# Nanobody edits against a VOC domain-containing protein

The target was a VOC domain-containing protein.

Target sequence: MKILQTLSRLYVNDLTSALEFHEELLGSPAAMRFKIPQIGLELAQIENILLIAGSDEALKPFRSTQATFLVDSLDEFKAYLEEKGAEILRGPNKVPTGKNMTVKHPDGSIVEYVEHSNRPENKK

Starting nanobody, numbered sequentially rather than by an antibody scheme: QVQLQESGGGLVQAGGSLRLSCAASGSLFSRLATGWYRQAPGKQRELLASILNTGYRRYADSVKDRFTISRDNAKNTVYLQINSLKPEDTAVYYCNSLIEIGYLEFKDYWGQGTQVTVSS

In silico complex, binder last:
């Protein structure tokens, strides 16, 4: 049971200006960038920062989630977190290359857990 | 693996209404959003409305007072109610399902489309 990466979620209204600022601040280009019109959001990841851009209205369903943890096994984390008194707010949601869930920790913090499929068979 | 089938199009007089349906089948994975698009001859396909897996609904400004998106989870069907139709609404209407297929990887699935024709 291992956390592979932790991402800070930064909610902004304009992705282009936020990217310019954060790429300069971090000295690194964004690794990826996506527009998702159906949910009204644009996303970009720079190192350990996940920029999530949209109108205040589009951000509202997502803004309470404070971090994203990439993990080796979602099922092991789910069992551990439930034993410690955490609440599963959403998921587990199965996707072709893995799973995700959103968890409220006992201290009230809200974190998305993502099992990222890096196994060789998942790169087909 | 997601298959989408639209229905409910047709010929209607200006001021009329139609209800478009999008029935989905074949998916074992959660859909992030389902949307309705349209494409008129010689124009780009435009997003009209979407409904997220959370139930949140989004509308293009051009149609927000006339169109309503809804979902019946028991029938795995999404609807678009299109009211006060104008000749400018004449287009092929497409259903779209957005699926997260991996970490920050997304895939769109499309239906075949249903023709809506609005006469003056």
């Amino acid at each position: 049971m291992k956390i592979l990466q932790t991402l800070s979620r930064l909610y902004v209204n304009d992705l282009t200006s936020a990217l310019e600022f954060h790429e300069e601040l971090l000295g690194s280009p964004a690794a990826m960038r996506f527009k998702i019109p159906q949910i009204g959001l644009e996303l970009a990841q720079i190192e350990n920062i996940l920029l999530i851009a949209g109108s205040d209205e589009a951000l509202k369903p997502f803004r309470s989630t404070q971090a994203t943890f990439l993990v080796d096994s979602l099922d092991e984390f789910k069992a551990y977190l439930e034993e410690k008194g955490a609440e599963i707010l959403r998921g587990p949601n199965k996707v072709p290359t893995g799973k995700n869930m959103t968890v409220k920790h006992p201290d009230g913090s809200i974190v998305e857990y993502v099992e990222h499929s890096n196994r060789p068979e998942n790169k087909k | 693996q997601v298959q989408l089938q639209e229905s409910g199009g047709g010929l209607v007089q200006a001021g009329g209404s139609l209800r478009l349906s999008c029935a989905a089948s074949g998916s074992l994975f959660s859909r992030l959003a389902t949307g309705w698009y349209r494409q008129a001859p010689g124009k780009q396909r435009e997003l009209l409305a979407s409904i997220l897996n959370t139930g949140y609904r989004r509308y293009a400004d051009s149609v927000k007072d006339r169109f309503t998106i809804s979902r019946d989870n028991a029938k795995n069907t999404v609807y678009l109610q299109i009211n006060s139709l104008k000749p400018e609404d004449t287009a092929v209407y497409y259903c779209n399902s957005l699926i997260e297929i991996g970490y920050l990887e997304f895939k769109d699935y499309w239906g075949q489309g249903t023709q809506v024709t609005v006469s003056s």

All structures and outcomes were computational predictions, without experimental confirmation.

## 1. Phe29→Asn + Leu98→Phe

Binder Phe29 rested on target Lys94, Val95 and Pro96, and binder Leu98 on target Gln38. Predicted affinity after these edits was reduced. Asn29 only grazed Lys94, while Phe98 met target Ile36 and Gln38. Lost aromatic packing at position 29 may have contributed, although the edits were not separated.

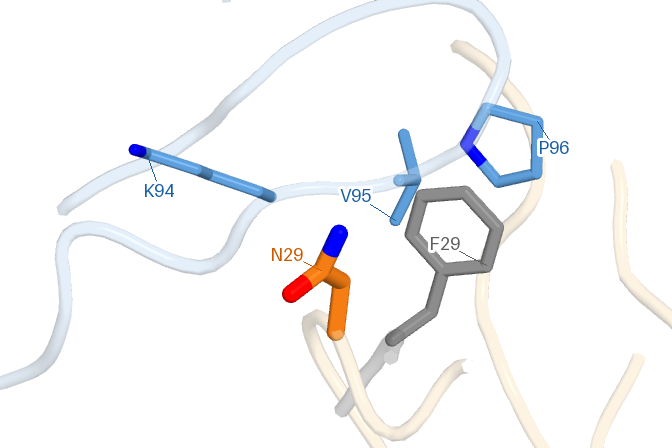
Phe29→Asn beside target Lys94, Val95 and Pro96, with the old side chain gray, the new one orange and target residues blue. The close-ups each come from a single predicted structure, whose polar contacts are dashed; the text counts only contacts that most of the models share.

## 2. Ser30→Asp + Leu104→Ile

Binder Ser30 touched target Asn93, and binder Leu104 lay against target Met32, Phe34 and Leu50. The mutant was predicted to bind less potently than the running best. Asp30 made only marginal contact, and Ile104 exchanged Leu50 for target Leu43. Isoleucine's branching may have fitted this hydrophobic patch less well.

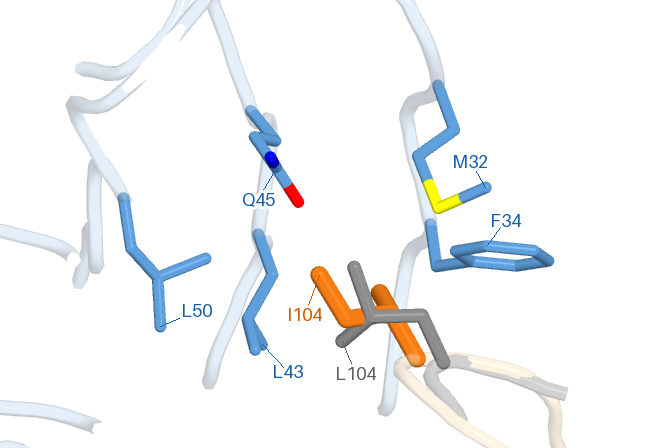
Leu104→Ile among target Met32, Phe34, Leu43 and Leu50.

## 3. Leu52→Val + Leu104→His

Binder Leu52 contacted target Ile39 and Phe62, while binder Leu104 occupied the patch around target Phe34. The computed verdict was destabilizing for binding. Val52 lost Phe62, whereas His104 retained the packing and hydrogen-bonded to target Gln45. Valine's shorter reach or the burial of polar histidine may have outweighed that bond.

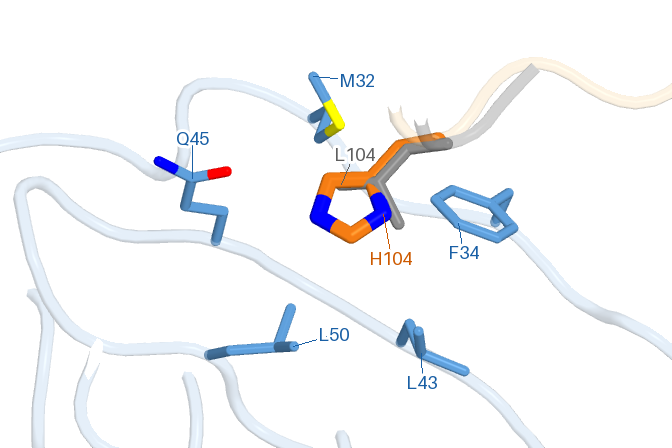
Leu104→His among target Met32, Phe34, Gln45 and Leu50.

## 4. Ser50→Gly + Glu100→Gln + Phe106→His

Binder Ser50 hydrogen-bonded to the target Gln38 backbone, binder Glu100 grazed the target, and binder Phe106 touched target Ile36. The edits loosened the modelled grip. The binder shifted, with Gly50 scarcely in contact, Gln100 bonding to target Thr97 and His106 meeting target Phe34. Losing the serine hydroxyl was one plausible cost.

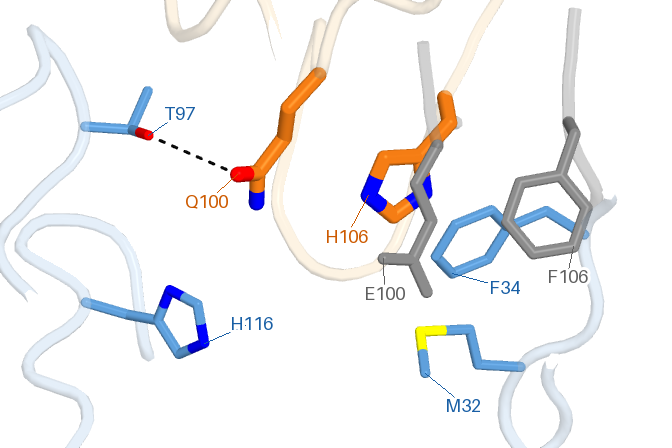
Phe106→His + Glu100→Gln near target Phe34 and Thr97, with the old binder superimposed on the new pose.

## 5. Leu32→Val + Leu98→Thr + Asp108→Thr

Binder Leu32 touched target Ile39, while binder Leu98 and Asp108 held target Gln38 by packing and hydrogen bonding, respectively. The predicted interaction suffered greatly. No reliable binding geometry emerged, so new contacts could not be assigned. The edits may have dismantled the surface surrounding Gln38.

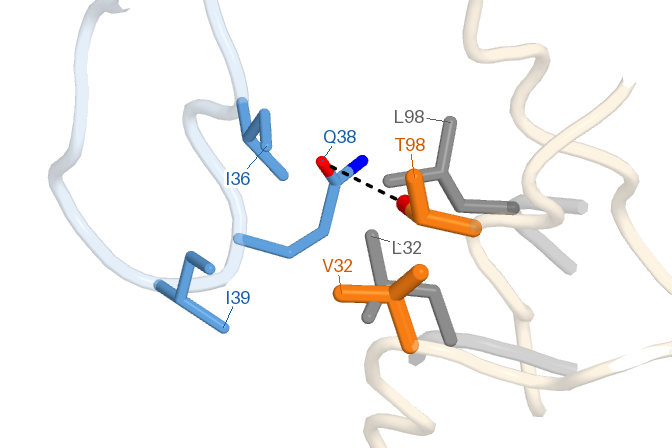
Leu98→Thr + Leu32→Val near target Ile36, Gln38 and Ile39.

## 6. Tyr103→Phe

Binder Tyr103 sat against target Leu7, Leu70 and His116 and hydrogen-bonded to target Gln45. The mutant showed a predicted gain in affinity and became the running best. Phe103 gave up that bond but added packing with target Thr68 and Val114. This largely nonpolar pocket probably suited a ring with no hydroxyl to bury.

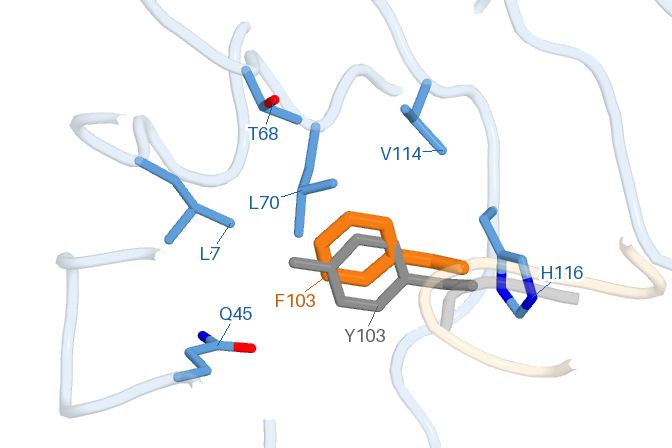
Tyr103→Phe among target Leu7, Gln45, Thr68, Leu70, Val114 and His116.

## 7. Leu98→Phe

Binder Leu98 now contacted target Ile36 and Gln38. The edit was computed to be strongly destabilizing for binding. Phe98 touched the same residues, so the contacts did not explain the loss. The rigid ring may have been too bulky.

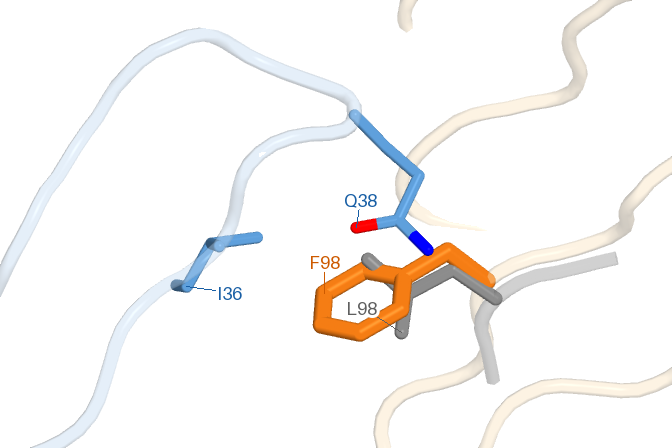
Leu98→Phe beside target Ile36 and Gln38.

## 8. Arg58→Gly + Ile101→Tyr

Binder Arg58 leaned on target Ile39. Binder Ile101 touched target Pro96 and hydrogen-bonded through its backbone to target Thr97. The modelled grip loosened. Tyr101 kept these contacts and added packing against Thr97, but Gly58 had no lasting contact, and binder Tyr56 lost its bond to the target Glu57 backbone. Removing side chain 58 seemed the likelier cause.

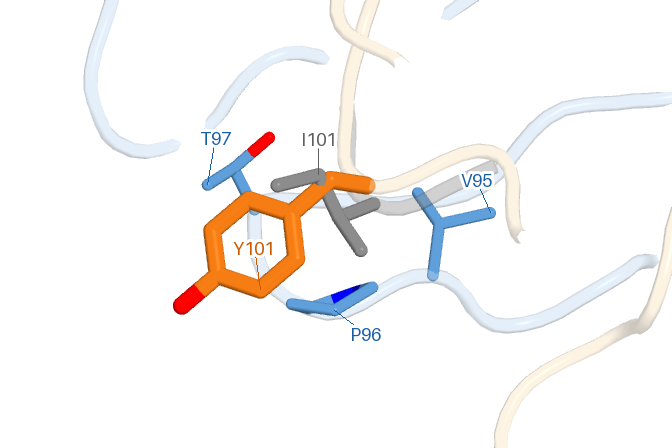
Ile101→Tyr beside target Val95, Pro96 and Thr97.

## 9. Ser50→Tyr + Leu104→Asp

Binder Ser50 bonded to the target Gln38 backbone, and binder Leu104 touched target Phe34, Gln45 and Leu50. The predicted interaction suffered severely. Tyr50 lost the bond and met target Ile39, while Asp104 packed only against target Met32. Bulk at position 50 and charge in a hydrophobic patch were both plausible penalties.

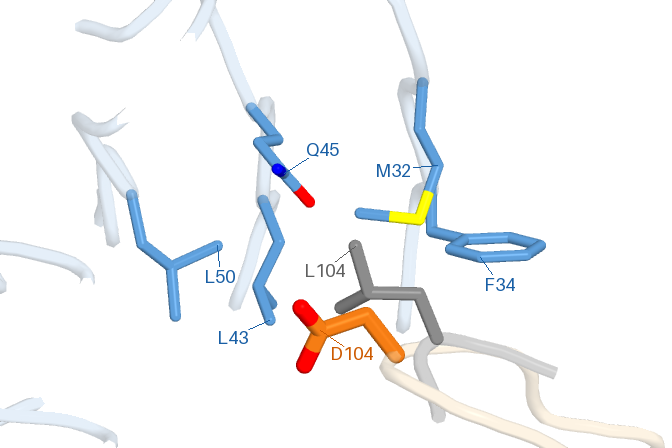
Leu104→Asp among target Met32, Phe34, Gln45 and Leu50.

## 10. Leu52→Gly + Leu98→Tyr + Glu100→Gly

Binder Leu52 contacted target Ile39 and Phe62, and binder Leu98 met target Ile36 and Gln38. Binder Glu100 touched target Val95 and hydrogen-bonded to target Asn100. The mutant showed a large predicted loss in affinity and could not be placed reliably. The glycines probably removed useful contacts, while tyrosine may have repeated the poor fit of Phe98.

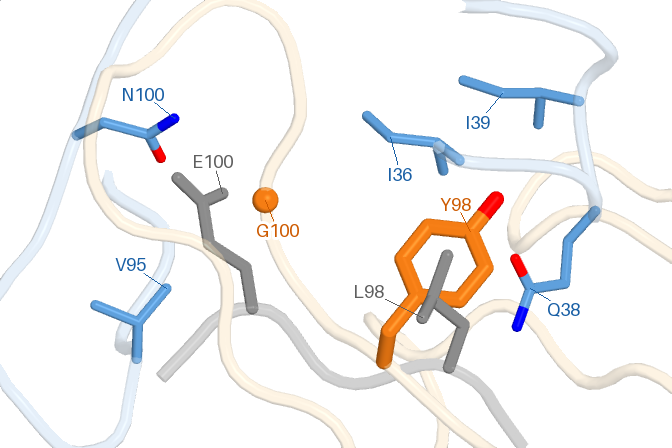
Leu98→Tyr + Glu100→Gly near target Ile36, Gln38, Val95 and Asn100.

## 11. Glu100→Phe + Leu104→Trp

Binder Glu100 engaged target Val95 and Asn100, and binder Leu104 lay against target Phe34, Gln45 and Leu50. Predicted affinity was sharply reduced. The complex was too uncertain for contacts to be read, although the larger aromatic side chains may have crowded the interface.

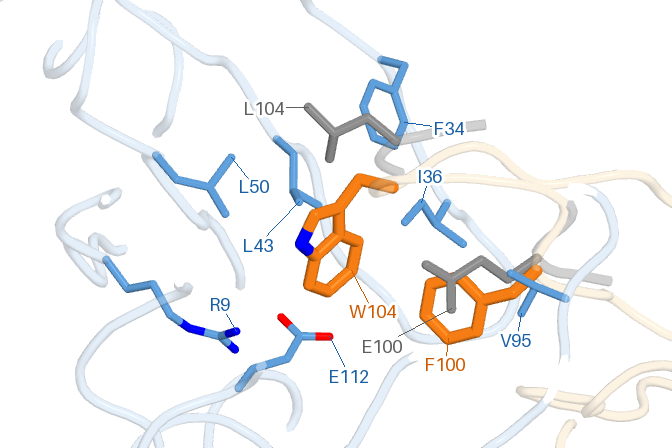
Leu104→Trp + Glu100→Phe near target Phe34, Leu50 and Val95.

## 12. Tyr56→His + Ile101→Arg

Binder Tyr56 touched target Pro61 and bonded to the target Glu57 backbone, while binder Ile101 engaged target Pro96 and Thr97. The mutant was predicted to bind more potently, and both edits were carried forward. His56 retained only Pro61, and Arg101 kept Pro96 and the backbone-to-backbone bond with Thr97. Contacts were lost rather than gained, leaving the improvement unexplained.

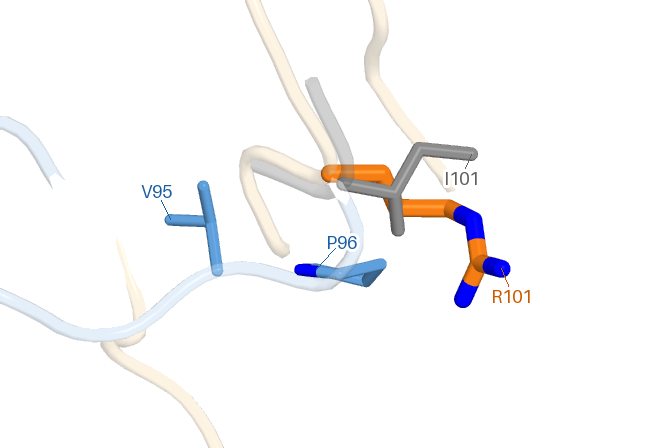
Ile101→Arg beside target Val95 and Pro96.

## 13. Ser30→Asn

Binder Ser30 rested against target Asn93. The computed verdict was roughly neutral for binding, and the edit was not kept. Asn30 touched target Val95 instead, as did binder Glu100, while binder Phe29 lost target Pro96. These changes may have offset one another.

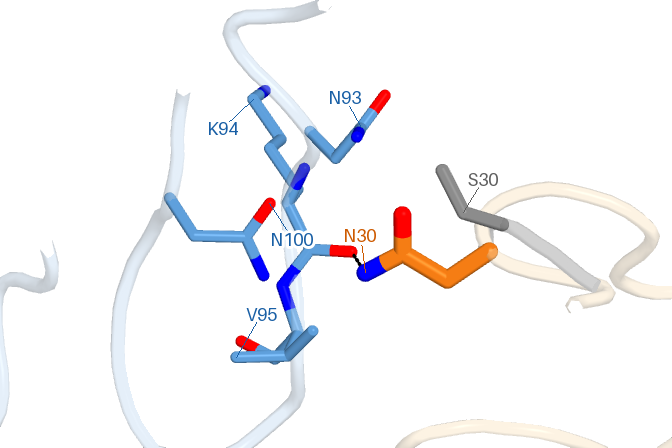
Ser30→Asn near target Asn93, Lys94 and Val95.

## 14. Phe106→Tyr

Binder Phe106 now nestled among target Phe34, Ile36 and Leu43. The edit loosened the modelled grip. Tyr106 retained only Ile36, suggesting that a hydroxyl was poorly accommodated in this nonpolar cluster.

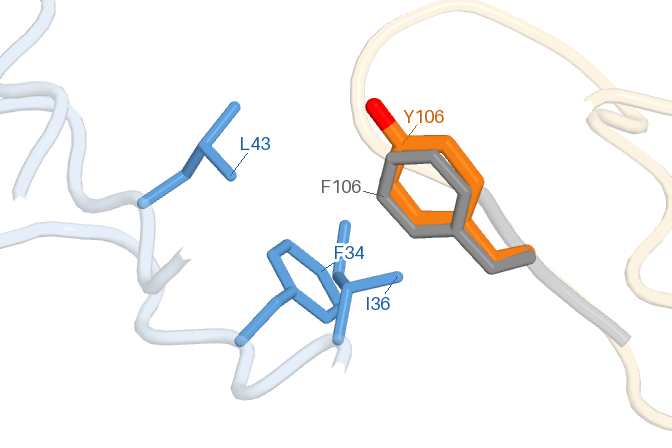
Phe106→Tyr among target Phe34, Ile36 and Leu43.

## 15. Gly102→Asn + Phe103→Thr

Binder Gly102 brushed target Val95 and Thr97, and binder Phe103 contacted target Leu7, Leu70 and Val114. The predicted interaction suffered greatly. Asn102 met Thr97 and hydrogen-bonded to target His116, but Thr103 hardly reached the pocket walls. Removing the ring probably cost more than the new bond supplied.

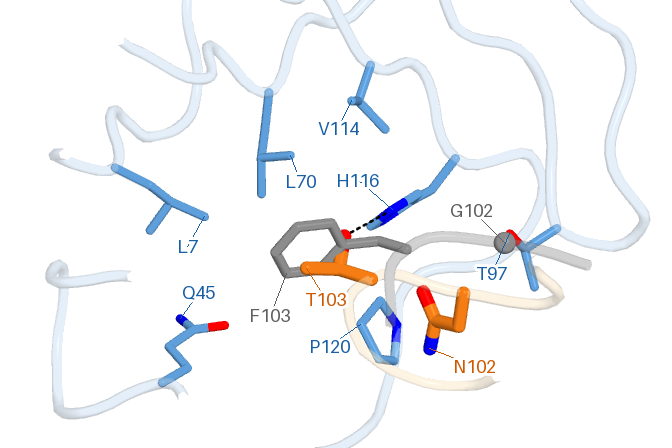
Phe103→Thr + Gly102→Asn near target Leu7, Leu70, Thr97, Val114 and His116.

## 16. Arg57→Lys + Arg58→Leu + Phe106→Tyr

Binder Arg57 had no persistent contact, binder Arg58 touched target Ile39, and binder Phe106 met target Phe34, Ile36 and Leu43. The mutant showed a predicted gain in affinity, and all three edits were kept. Lys57 grazed target Glu57, Leu58 packed against target Ile39, Glu57 and Ala58, and binder His56 bonded to the Glu57 backbone. Tyr106 again retained only Ile36. Because that edit was unfavorable alone, the gain probably came from the other pair, perhaps through leucine's broader packing.

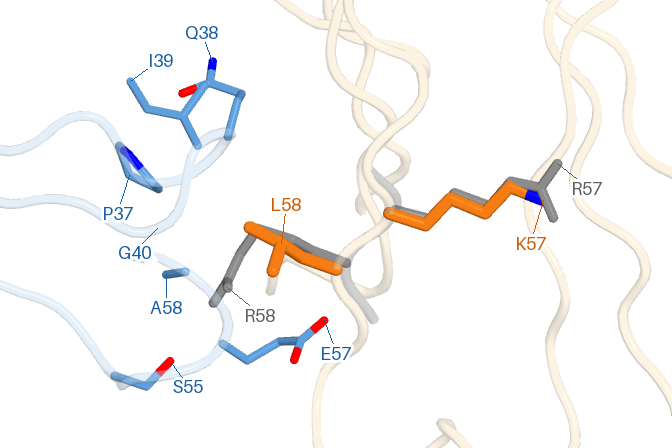
Arg58→Leu + Arg57→Lys near target Ile39, Glu57 and Ala58.

## Final design and predicted preferences

The overall best design carried Tyr56→His + Arg57→Lys + Arg58→Leu + Ile101→Arg + Tyr103→Phe + Phe106→Tyr. It was predicted to bind far better than the starting nanobody, with a confidently modelled interface.

Final sequence: QVQLQESGGGLVQAGGSLRLSCAASGSLFSRLATGWYRQAPGKQRELLASILNTGHKLYADSVKDRFTISRDNAKNTVYLQINSLKPEDTAVYYCNSLIERGFLEYKDYWGQGTQVTVSS

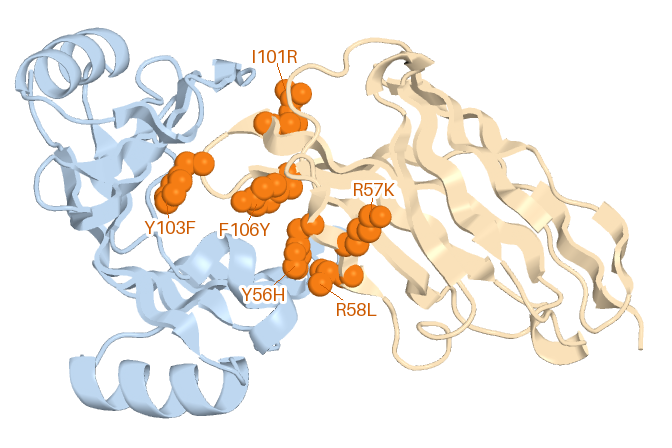
The final complex, with the target pale blue, the binder pale orange and side chains differing from the start as orange spheres.

The predictions favored closely fitted nonpolar side chains on the binder: Phe103 against target Leu7, Leu70 and Val114, Leu104 against target Met32, Phe34 and Leu50, and Leu98 beside target Ile36 and Gln38. Combined edits also pointed to binder Phe29 on target Lys94 to Pro96, and binder Leu52 and Leu58 around target Ile39. In the favored model, binder Ser50, Asn96 and Asp108 hydrogen-bonded to target Gln38, binder Glu100 to target Asn100, and the backbone of binder residue 101 to target Thr97.

Single edits argued against phenylalanine at binder position 98 and ring hydroxyls at 103 and 106, even though Tyr106 remained in the final design. Less directly, the predictions disfavored shrinking binder residues 29, 52 or 103, placing glycine at 58, and replacing Ser50 or Leu104.